# Designing a minibinder for a RelE/ParE family toxin

The target is a type II toxin-antitoxin system RelE/ParE family toxin from Polaribacter.

Target sequence: MVTSISIVWSDKAKADLRYIHDRILDRTKSRNNAKNVKLDILHASKNIEFVEQYQVDEFLGKPFRRIIVRHFKLIYFVESKSSIIILEVFDSYRNPIEIRR

Starting binder sequence: DDDDDYDDDELSRRLERAFRSPDEALDYARAFADVIDLRRREGRPPSPRLLAMHRELRGVYRRRLRQ

The two are predicted to dock like this:
């Protein structure tokens, strides 16, 4: 029996994914590369079979968890055993702790 | 490992430390507001957990603005 987990992407996270796609397309000039990265990120979110499957985010802590896909990080919130919310997607090389200078 | 196992005050202090700017706290608060609106449009009440997190994030945002 397949356990159904409701996955909701915030408007912020959708915009993040679009930004990542567009940045890759601009940098590499490859529609396939940009598409494959976007699909890998989307696929990773759909691979969740258990809402606590991935590690608690080390910066935000419970109830926030994170998925690493390539060098991107997805932050999600566990609302219930059958519901998660994707809140943010970002490039870990451009990590939230940016160089202050 | 139970994501219900956290204290609201501890969570609030941790989030305040973790966010790089007030704008990041606001972005998260808005994300939760969007989901709350979605639940209401679906005819389902937003969960207490969702409402509580939205309140905490708004509080973090306001406190960061004063810094």
């Amino acid at each position: 029996m397949v356990t159904s987990i409701s996955i909701v992407w915030s408007d912020k996270a959708k915009a993040d994914l679009r930004y990542i796609h567009d940045r890759i397309l601009d940098r590499t000039k490859s529609r396939n590369n940009a598409k494959n990265v976007k699909l890998d990120i989307l696929h990773a979110s759909k691979n969740i079979e258990f809402v606590e499957q991935y590690q608690v985010d080390e910066f935000l802590g419970k109830p926030f968890r994170r998925i690493i896909v390539r060098h991107f990080k997805l932050i999600y919130f566990v609302e219930s055993k059958s519901s998660i919310i994707i809140l943010e997607v970002f490039d870990s090389y451009r990590n939230p702790i940016e160089i202050r200078r | 490992d139970d994501d219900d196992d956290y204290d609201d005050d501890e969570l609030s202090r941790r989030l305040e430390r973790a966010f790089r700017s007030p704008d990041e706290a606001l972005d998260y608060a808005r994300a939760f507001a969007d989901v709350i609106d979605l639940r209401r449009r679906e005819g389902r009440p937003p969960s207490p957990r969702l409402l509580a997190m939205h309140r905490e994030l708004r509080g973090v945002y306001r406190r960061r603005l004063r810094q």

Every complex described here is a computer model, and every outcome is a prediction rather than a measurement.

## 1. What does Asp3 to Ala do to the binder?

This substitution is predicted to stabilize the complex. In the opening loop, Asp3 forms a salt bridge with target Arg65 and touches Pro63 and Val78, but lies near the similarly charged Glu52. Alanine makes no lasting contact. Relief of that repulsion may outweigh the lost bridge, and binder Phe19 also gains contact with target Phe64. The mutant becomes the parent sequence, the design on which further changes are tried.

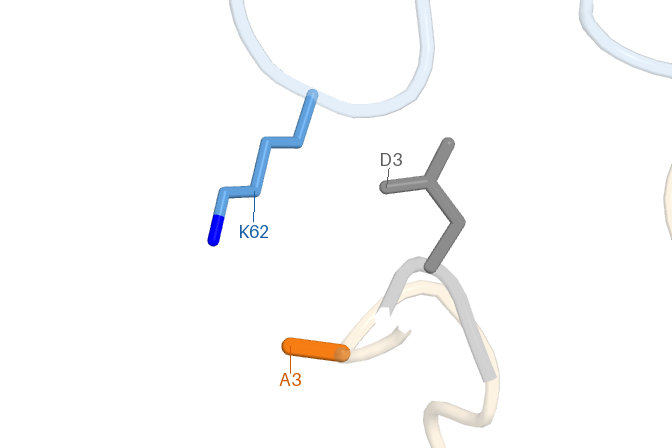
Asp3 to Ala near target Lys62, with the earlier binder overlaid on the new pose, the old side chain gray, the new one orange and the target residue blue. In every panel, a dashed line is a polar contact in that particular model; the text counts only contacts that most of the models share.

## 2. How does Met53 to Leu fare?

The mutant ranks worse and is set aside. From helix 3, Met53 rests against target Pro63, Phe64 and Phe77. Leucine no longer reaches Phe64, and binder Leu50 loses touch with target Glu79. The longer, flexible methionine probably fits this hydrophobic patch better.

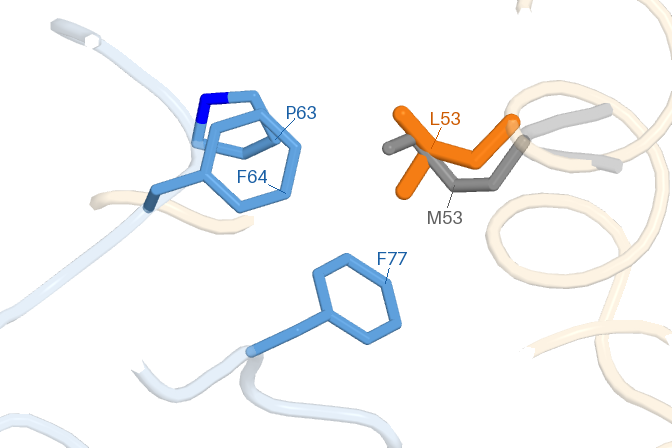
Met53 to Leu beside target Pro63, Phe64 and Phe77.

## 3. What follows from Tyr28 to Leu with Arg30 to Leu?

The modelled interface deteriorates sharply, and the pair is dropped. On helix 2, Tyr28 lies against target Leu60, Phe64, Ile75, Leu87 and Glu88, and hydrogen-bonds to Glu88. Its replacement retains only Leu87. Binder position 30 has no consistent contact either way, so losing the tyrosine is the likelier cause, although the effects are not separated.

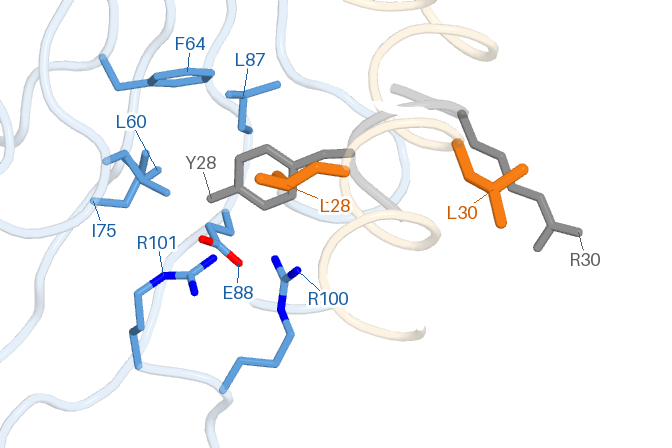
Tyr28 to Leu and Arg30 to Leu, with target Leu60, Phe64, Ile75, Leu87 and Glu88 among the residues drawn.

## 4. What is the effect of Asp7 to Ser with Leu38 to Glu?

Together they are predicted to be deleterious, so the parent sequence stands. Loop position 7 stays clear of the target as either residue. On helix 2, Leu38 touches target Val8, whereas glutamate finds no steady partner. Binder Phe19 and Tyr28 also lose contact with target Phe64 and Ile75, respectively. Neither substitution can be singled out.

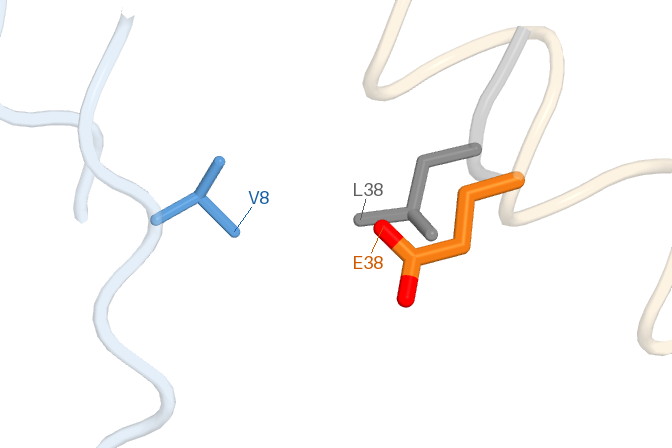
Leu38 to Glu near target Val8.

## 5. How does Tyr28 to His compare?

It is predicted to destabilize the complex and is not kept. Histidine preserves the hydrogen bond to target Glu88 and touches Lys12 and Leu87, but gives up Leu60, Phe64 and Ile75. Leucine loses those same contacts, which suggests that tyrosine's broad hydrophobic coverage matters and that the hydrogen bond alone is insufficient.

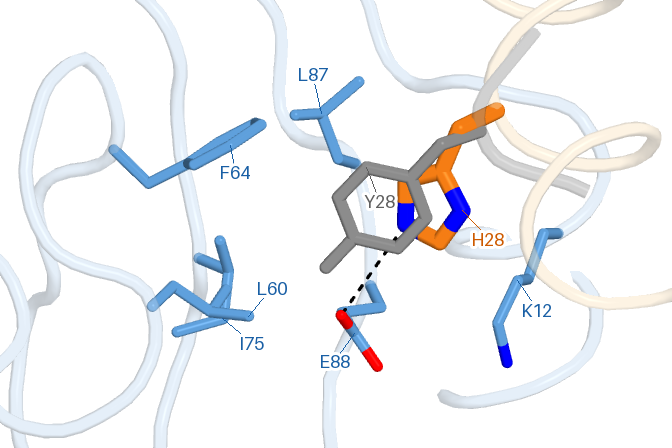
Tyr28 to His among target Lys12, Leu60, Phe64, Ile75, Leu87 and Glu88.

## 6. What happens with Val35 to Ala?

This mutant ranks worse, leaving the parent sequence unchanged. Both side chains reach from helix 2 to target Ile85, but alanine offers less nonpolar surface. Looser packing may explain the result, along with the loss of binder Phe19's contact with target Phe64 and binder Tyr28's with target Ile75.

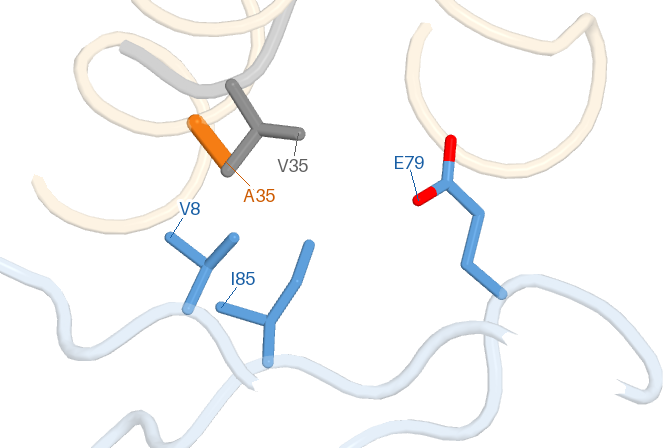
Val35 to Ala beside target Val8, Glu79 and Ile85.

## 7. What does Asp34 to Arg change?

The substitution is predicted to be neutral and is not adopted. Asp34, on helix 2, sits near the negatively charged target Asp11, and arginine turns that repulsion into a salt bridge. The benefit may be offset elsewhere, since binder Ala18, Phe19 and Tyr28 all lose hydrophobic contacts.

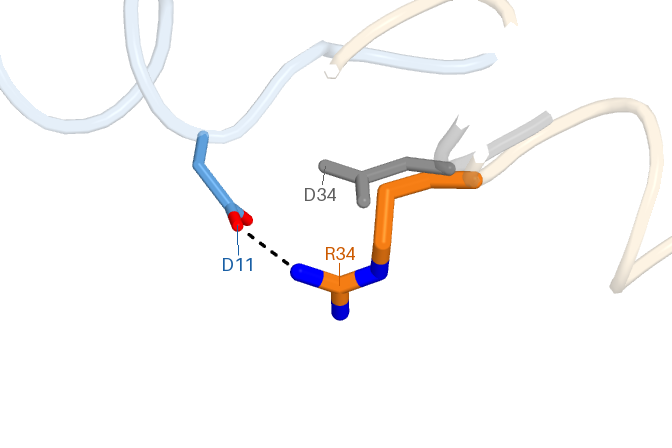
Asp34 to Arg beside target Asp11.

## 8. How do Arg14 to Leu and Ala31 to Ile fare together?

The modelled interface improves, and this mutant becomes the parent sequence. On helix 1, Arg14 only grazes target Lys62, whereas leucine settles against it without bringing a positive charge. On helix 2, Ala31 just brushes target Ser10 and Leu87, while isoleucine packs against Lys12 and Leu87. Binder Ser47 also gains a hydrogen bond to target Glu79. Fuller nonpolar packing is a plausible reason, but the credit cannot be divided.

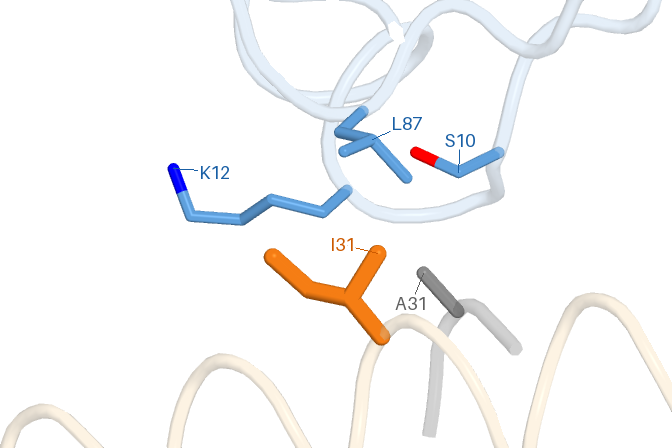
Ala31 to Ile beside target Ser10, Lys12 and Leu87.

## 9. What comes of Asp4 to Glu with Glu24 to Asp?

The mutant ranks about level with the parent sequence, which is retained. Loop residue Asp4 scarcely meets target Pro63 and Val78, and the longer glutamate approaches the like charge of Glu52. On helix 2, Glu24 skims target Arg100 and Arg101, and aspartate skims only Arg101. Both substitutions conserve charge at marginal contacts, which may explain the small effect.

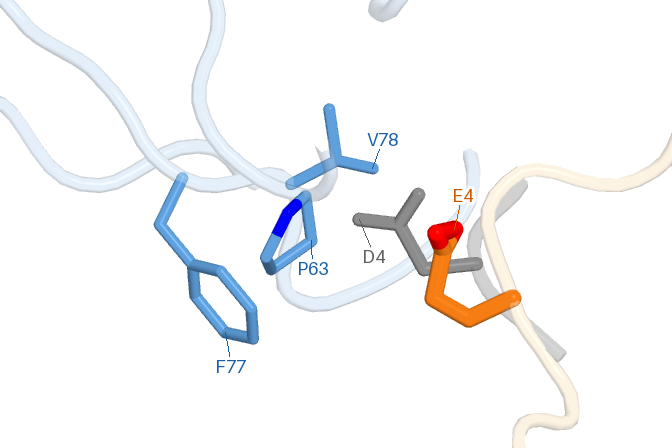
Asp4 to Glu near target Pro63, Phe77 and Val78.

## 10. What does Asp4 to Tyr do?

It is predicted to be neutral and is not carried forward. Where aspartate makes only glancing contact, tyrosine lies against target Val51, Glu52, Val78 and Lys81 and hydrogen-bonds to Glu52. The contacts do not explain why this brings no gain, though ordering a flexible loop can carry a cost.

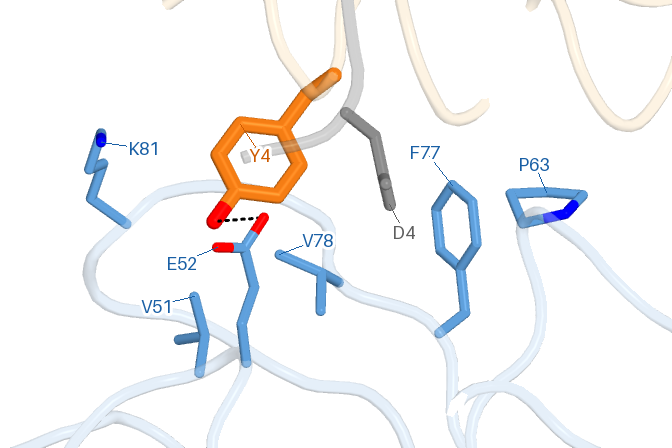
Asp4 to Tyr among target Val51, Glu52, Pro63, Phe77, Val78 and Lys81.

## 11. How does Phe19 to Trp fare?

The modelled interface deteriorates, so phenylalanine stays. From the loop after helix 1, either ring touches target Leu60 and Phe64. The unchanged contacts give no explanation, although the bulkier tryptophan may fit less comfortably.

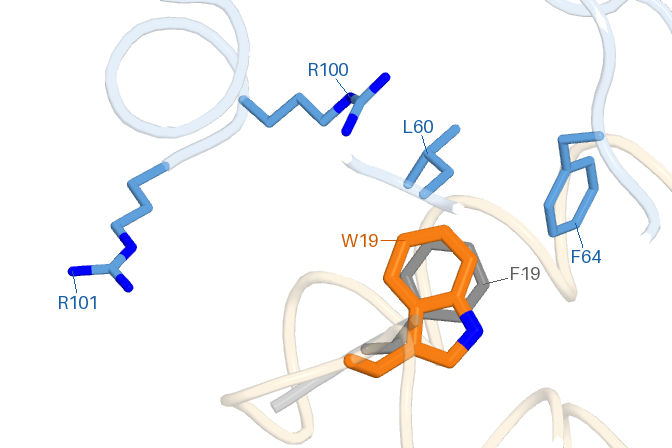
Phe19 to Trp near target Leu60, Phe64, Arg100 and Arg101.

## 12. What happens with Leu14 to Phe and Phe32 to Glu?

The pair is predicted to destabilize the complex severely and is discarded. Binder position 14 touches target Lys62 as either residue. Phe32, on helix 2, nestles against target Phe64, Phe77 and Leu87, while glutamate keeps only Phe77. Placing a charge in this hydrophobic patch is probably the main cost, though neither substitution is tested alone.

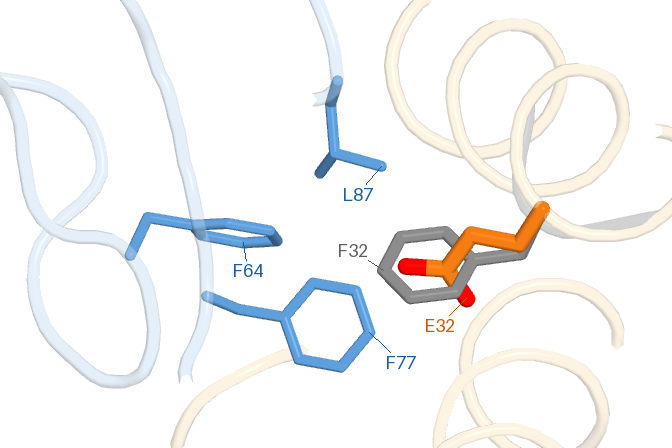
Phe32 to Glu beside target Phe64, Phe77 and Leu87.

## 13. What is the effect of Arg49 to Gln?

The ranking is essentially unchanged, and so is the parent sequence. On helix 3, Arg49 hydrogen-bonds to the backbone of target Glu79. Glutamine instead leans on Phe77. The exchange appears roughly even, suggesting that a positive charge is not essential here.

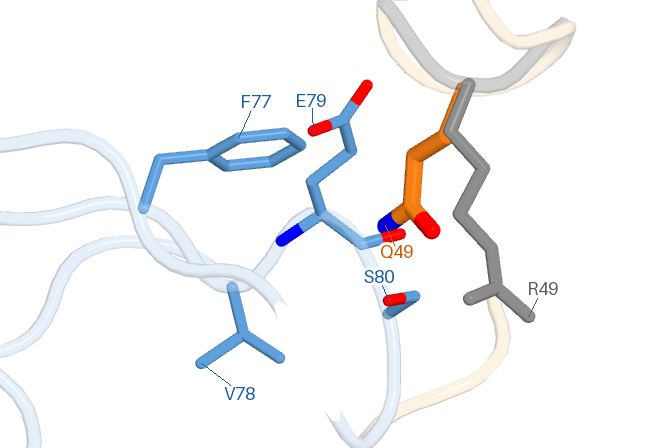
Arg49 to Gln near target Phe77, Val78, Glu79 and Ser80.

## 14. How does Leu38 to Arg compare?

It is predicted to be beneficial, and the mutant becomes the parent sequence. Leu38 now only brushes target Val8, and arginine sits near the similarly charged Lys14, so local contacts do not explain the gain. Changes in the binder's opening loop may contribute: Asp1 gains a salt bridge to target Arg65, the Asp2 backbone hydrogen-bonds to target Lys62, and Asp4 packs against target Val78.

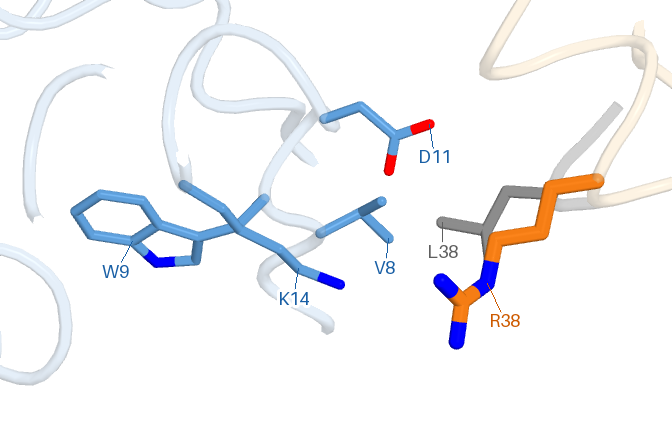
Leu38 to Arg near target Val8, Trp9, Asp11 and Lys14.

## 15. What does Arg17 to Pro do?

The mutant ranks worse and is dropped. Neither residue has a lasting target contact, but proline lacks the backbone hydrogen that a helix needs and may distort helix 1. Consistent with that, binder Asp2 and Glu10 lose their polar links to target Lys62, and binder Asp1 loses its bridge to target Arg65.

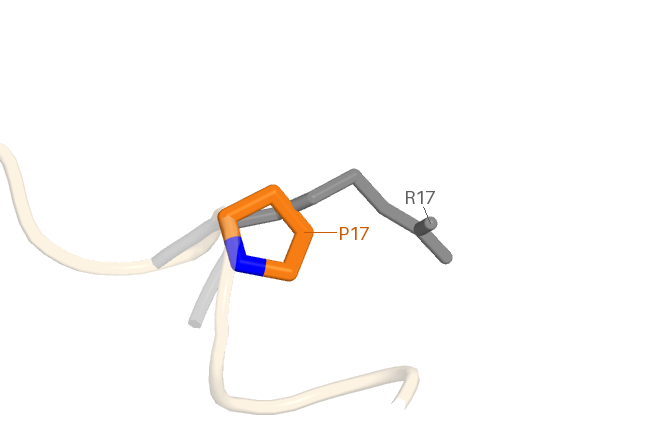
Arg17 to Pro, with no target residue close enough to be drawn.

## 16. What follows from Asp4 to Ser?

This mutant ranks far worse and is not kept. In the current parent sequence, Asp4 forms a salt bridge with target Arg65 and touches Val78, despite lying near Glu52. The serine mutant cannot be placed on the target reliably, so its contacts are unknown. Losing the bridge may matter, but uncharged tyrosine is tolerated in an earlier parent sequence, so any need for aspartate could depend on context.

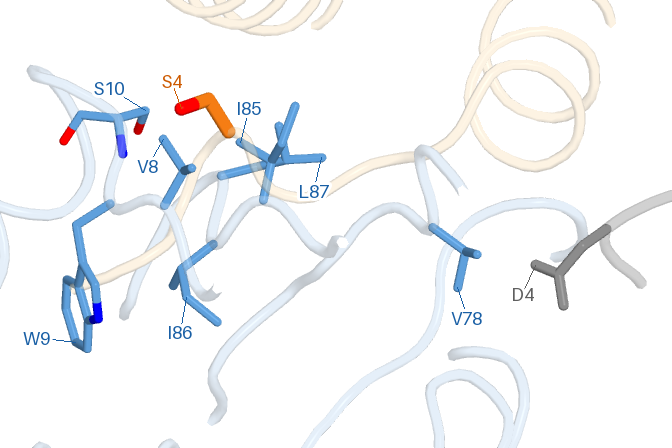
Asp4 to Ser, overlaid on the earlier design's pose, with target Val8, Val78, Ile85 and Leu87 among the residues drawn.

## 17. How does Ile31 to Val fare?

The substitution is predicted to be neutral, and isoleucine is retained. Valine preserves the packing against target Lys12 and Leu87, suggesting that either branched hydrophobic side chain fills this space adequately.

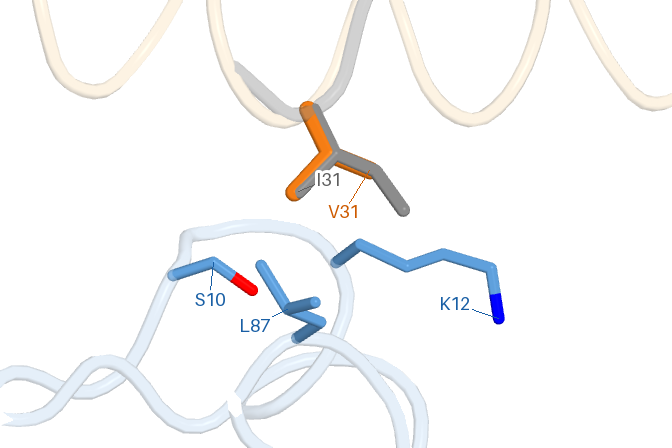
Ile31 to Val beside target Ser10, Lys12 and Leu87.

## 18. What comes of Asp5 to Gln with Leu11 to Trp?

The modelled interface deteriorates greatly, and the pair is rejected. Loop residue Asp5 grazes target Lys62, a contact that glutamine loses. On helix 1, Leu11 hardly reaches target Pro63, while tryptophan presses against Pro63 and Phe77. Meanwhile, binder Asp2, Asp4 and Tyr6 lose contacts with target Lys62, Val78 and Pro63, respectively. The large ring may displace the opening loop, though the lost charge could also contribute.

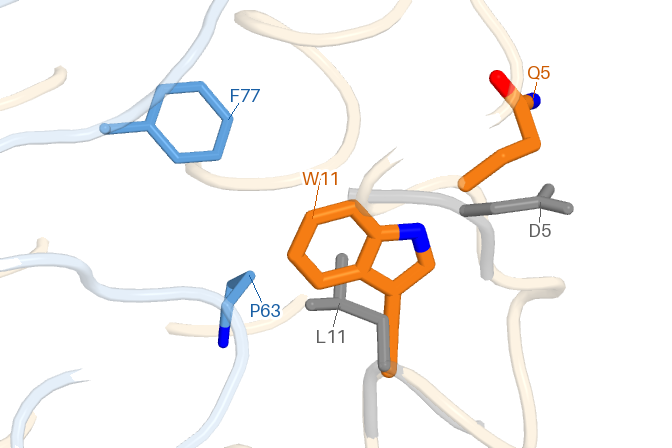
Leu11 to Trp and Asp5 to Gln, with target Pro63 and Phe77.

## What this target asks of a binder

The best design overall is mutant 14, which carries Asp3 to Ala, Arg14 to Leu, Ala31 to Ile and Leu38 to Arg. It ranks far better than the starting binder, and its interface is predicted with confidence.

Final binder sequence: DDADDYDDDELSRLLERAFRSPDEALDYARIFADVIDRRRREGRPPSPRLLAMHRELRGVYRRRLRQ

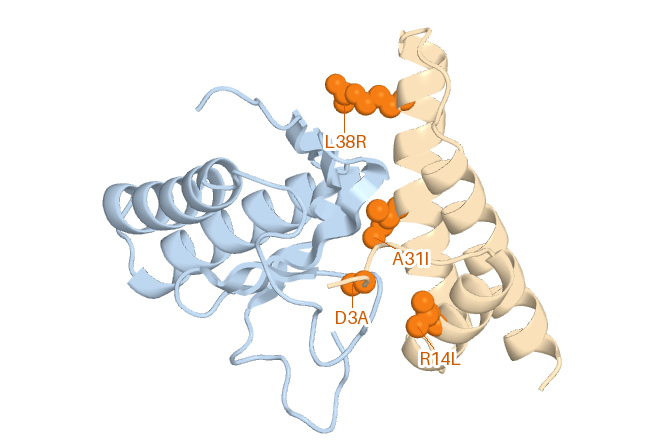
The whole final complex, with the target pale blue, the binder pale orange and the side chains that differ from the start as orange spheres.

The predictions favor close hydrophobic coverage of target Leu60, Phe64, Phe77, Ile85 and Leu87. On the binder, that means phenylalanine at 19 and 32, flexible methionine at 53, valine at 35, and isoleucine or valine at 31. Tyrosine at 28 combines broad packing with a hydrogen bond to target Glu88, and leucine at 14 covers target Lys62 and Pro63.

Polar contacts surround this core. Binder Asp1 and Asp4 pair with target Arg65, binder Glu10 with target Lys62, and binder Arg39 and Ser47 with target Glu79. Arginine at binder position 38 is favored too, for reasons that remain unclear.

The predictions argue against shrinking binder Tyr28 or Val35, enlarging Phe19, putting proline in helix 1, or changing Asp4 to serine in the final design. Paired substitutions also caution against a charge at 32 and a bulky ring at 11. Extra contacts or a new salt bridge do not by themselves ensure a better predicted complex.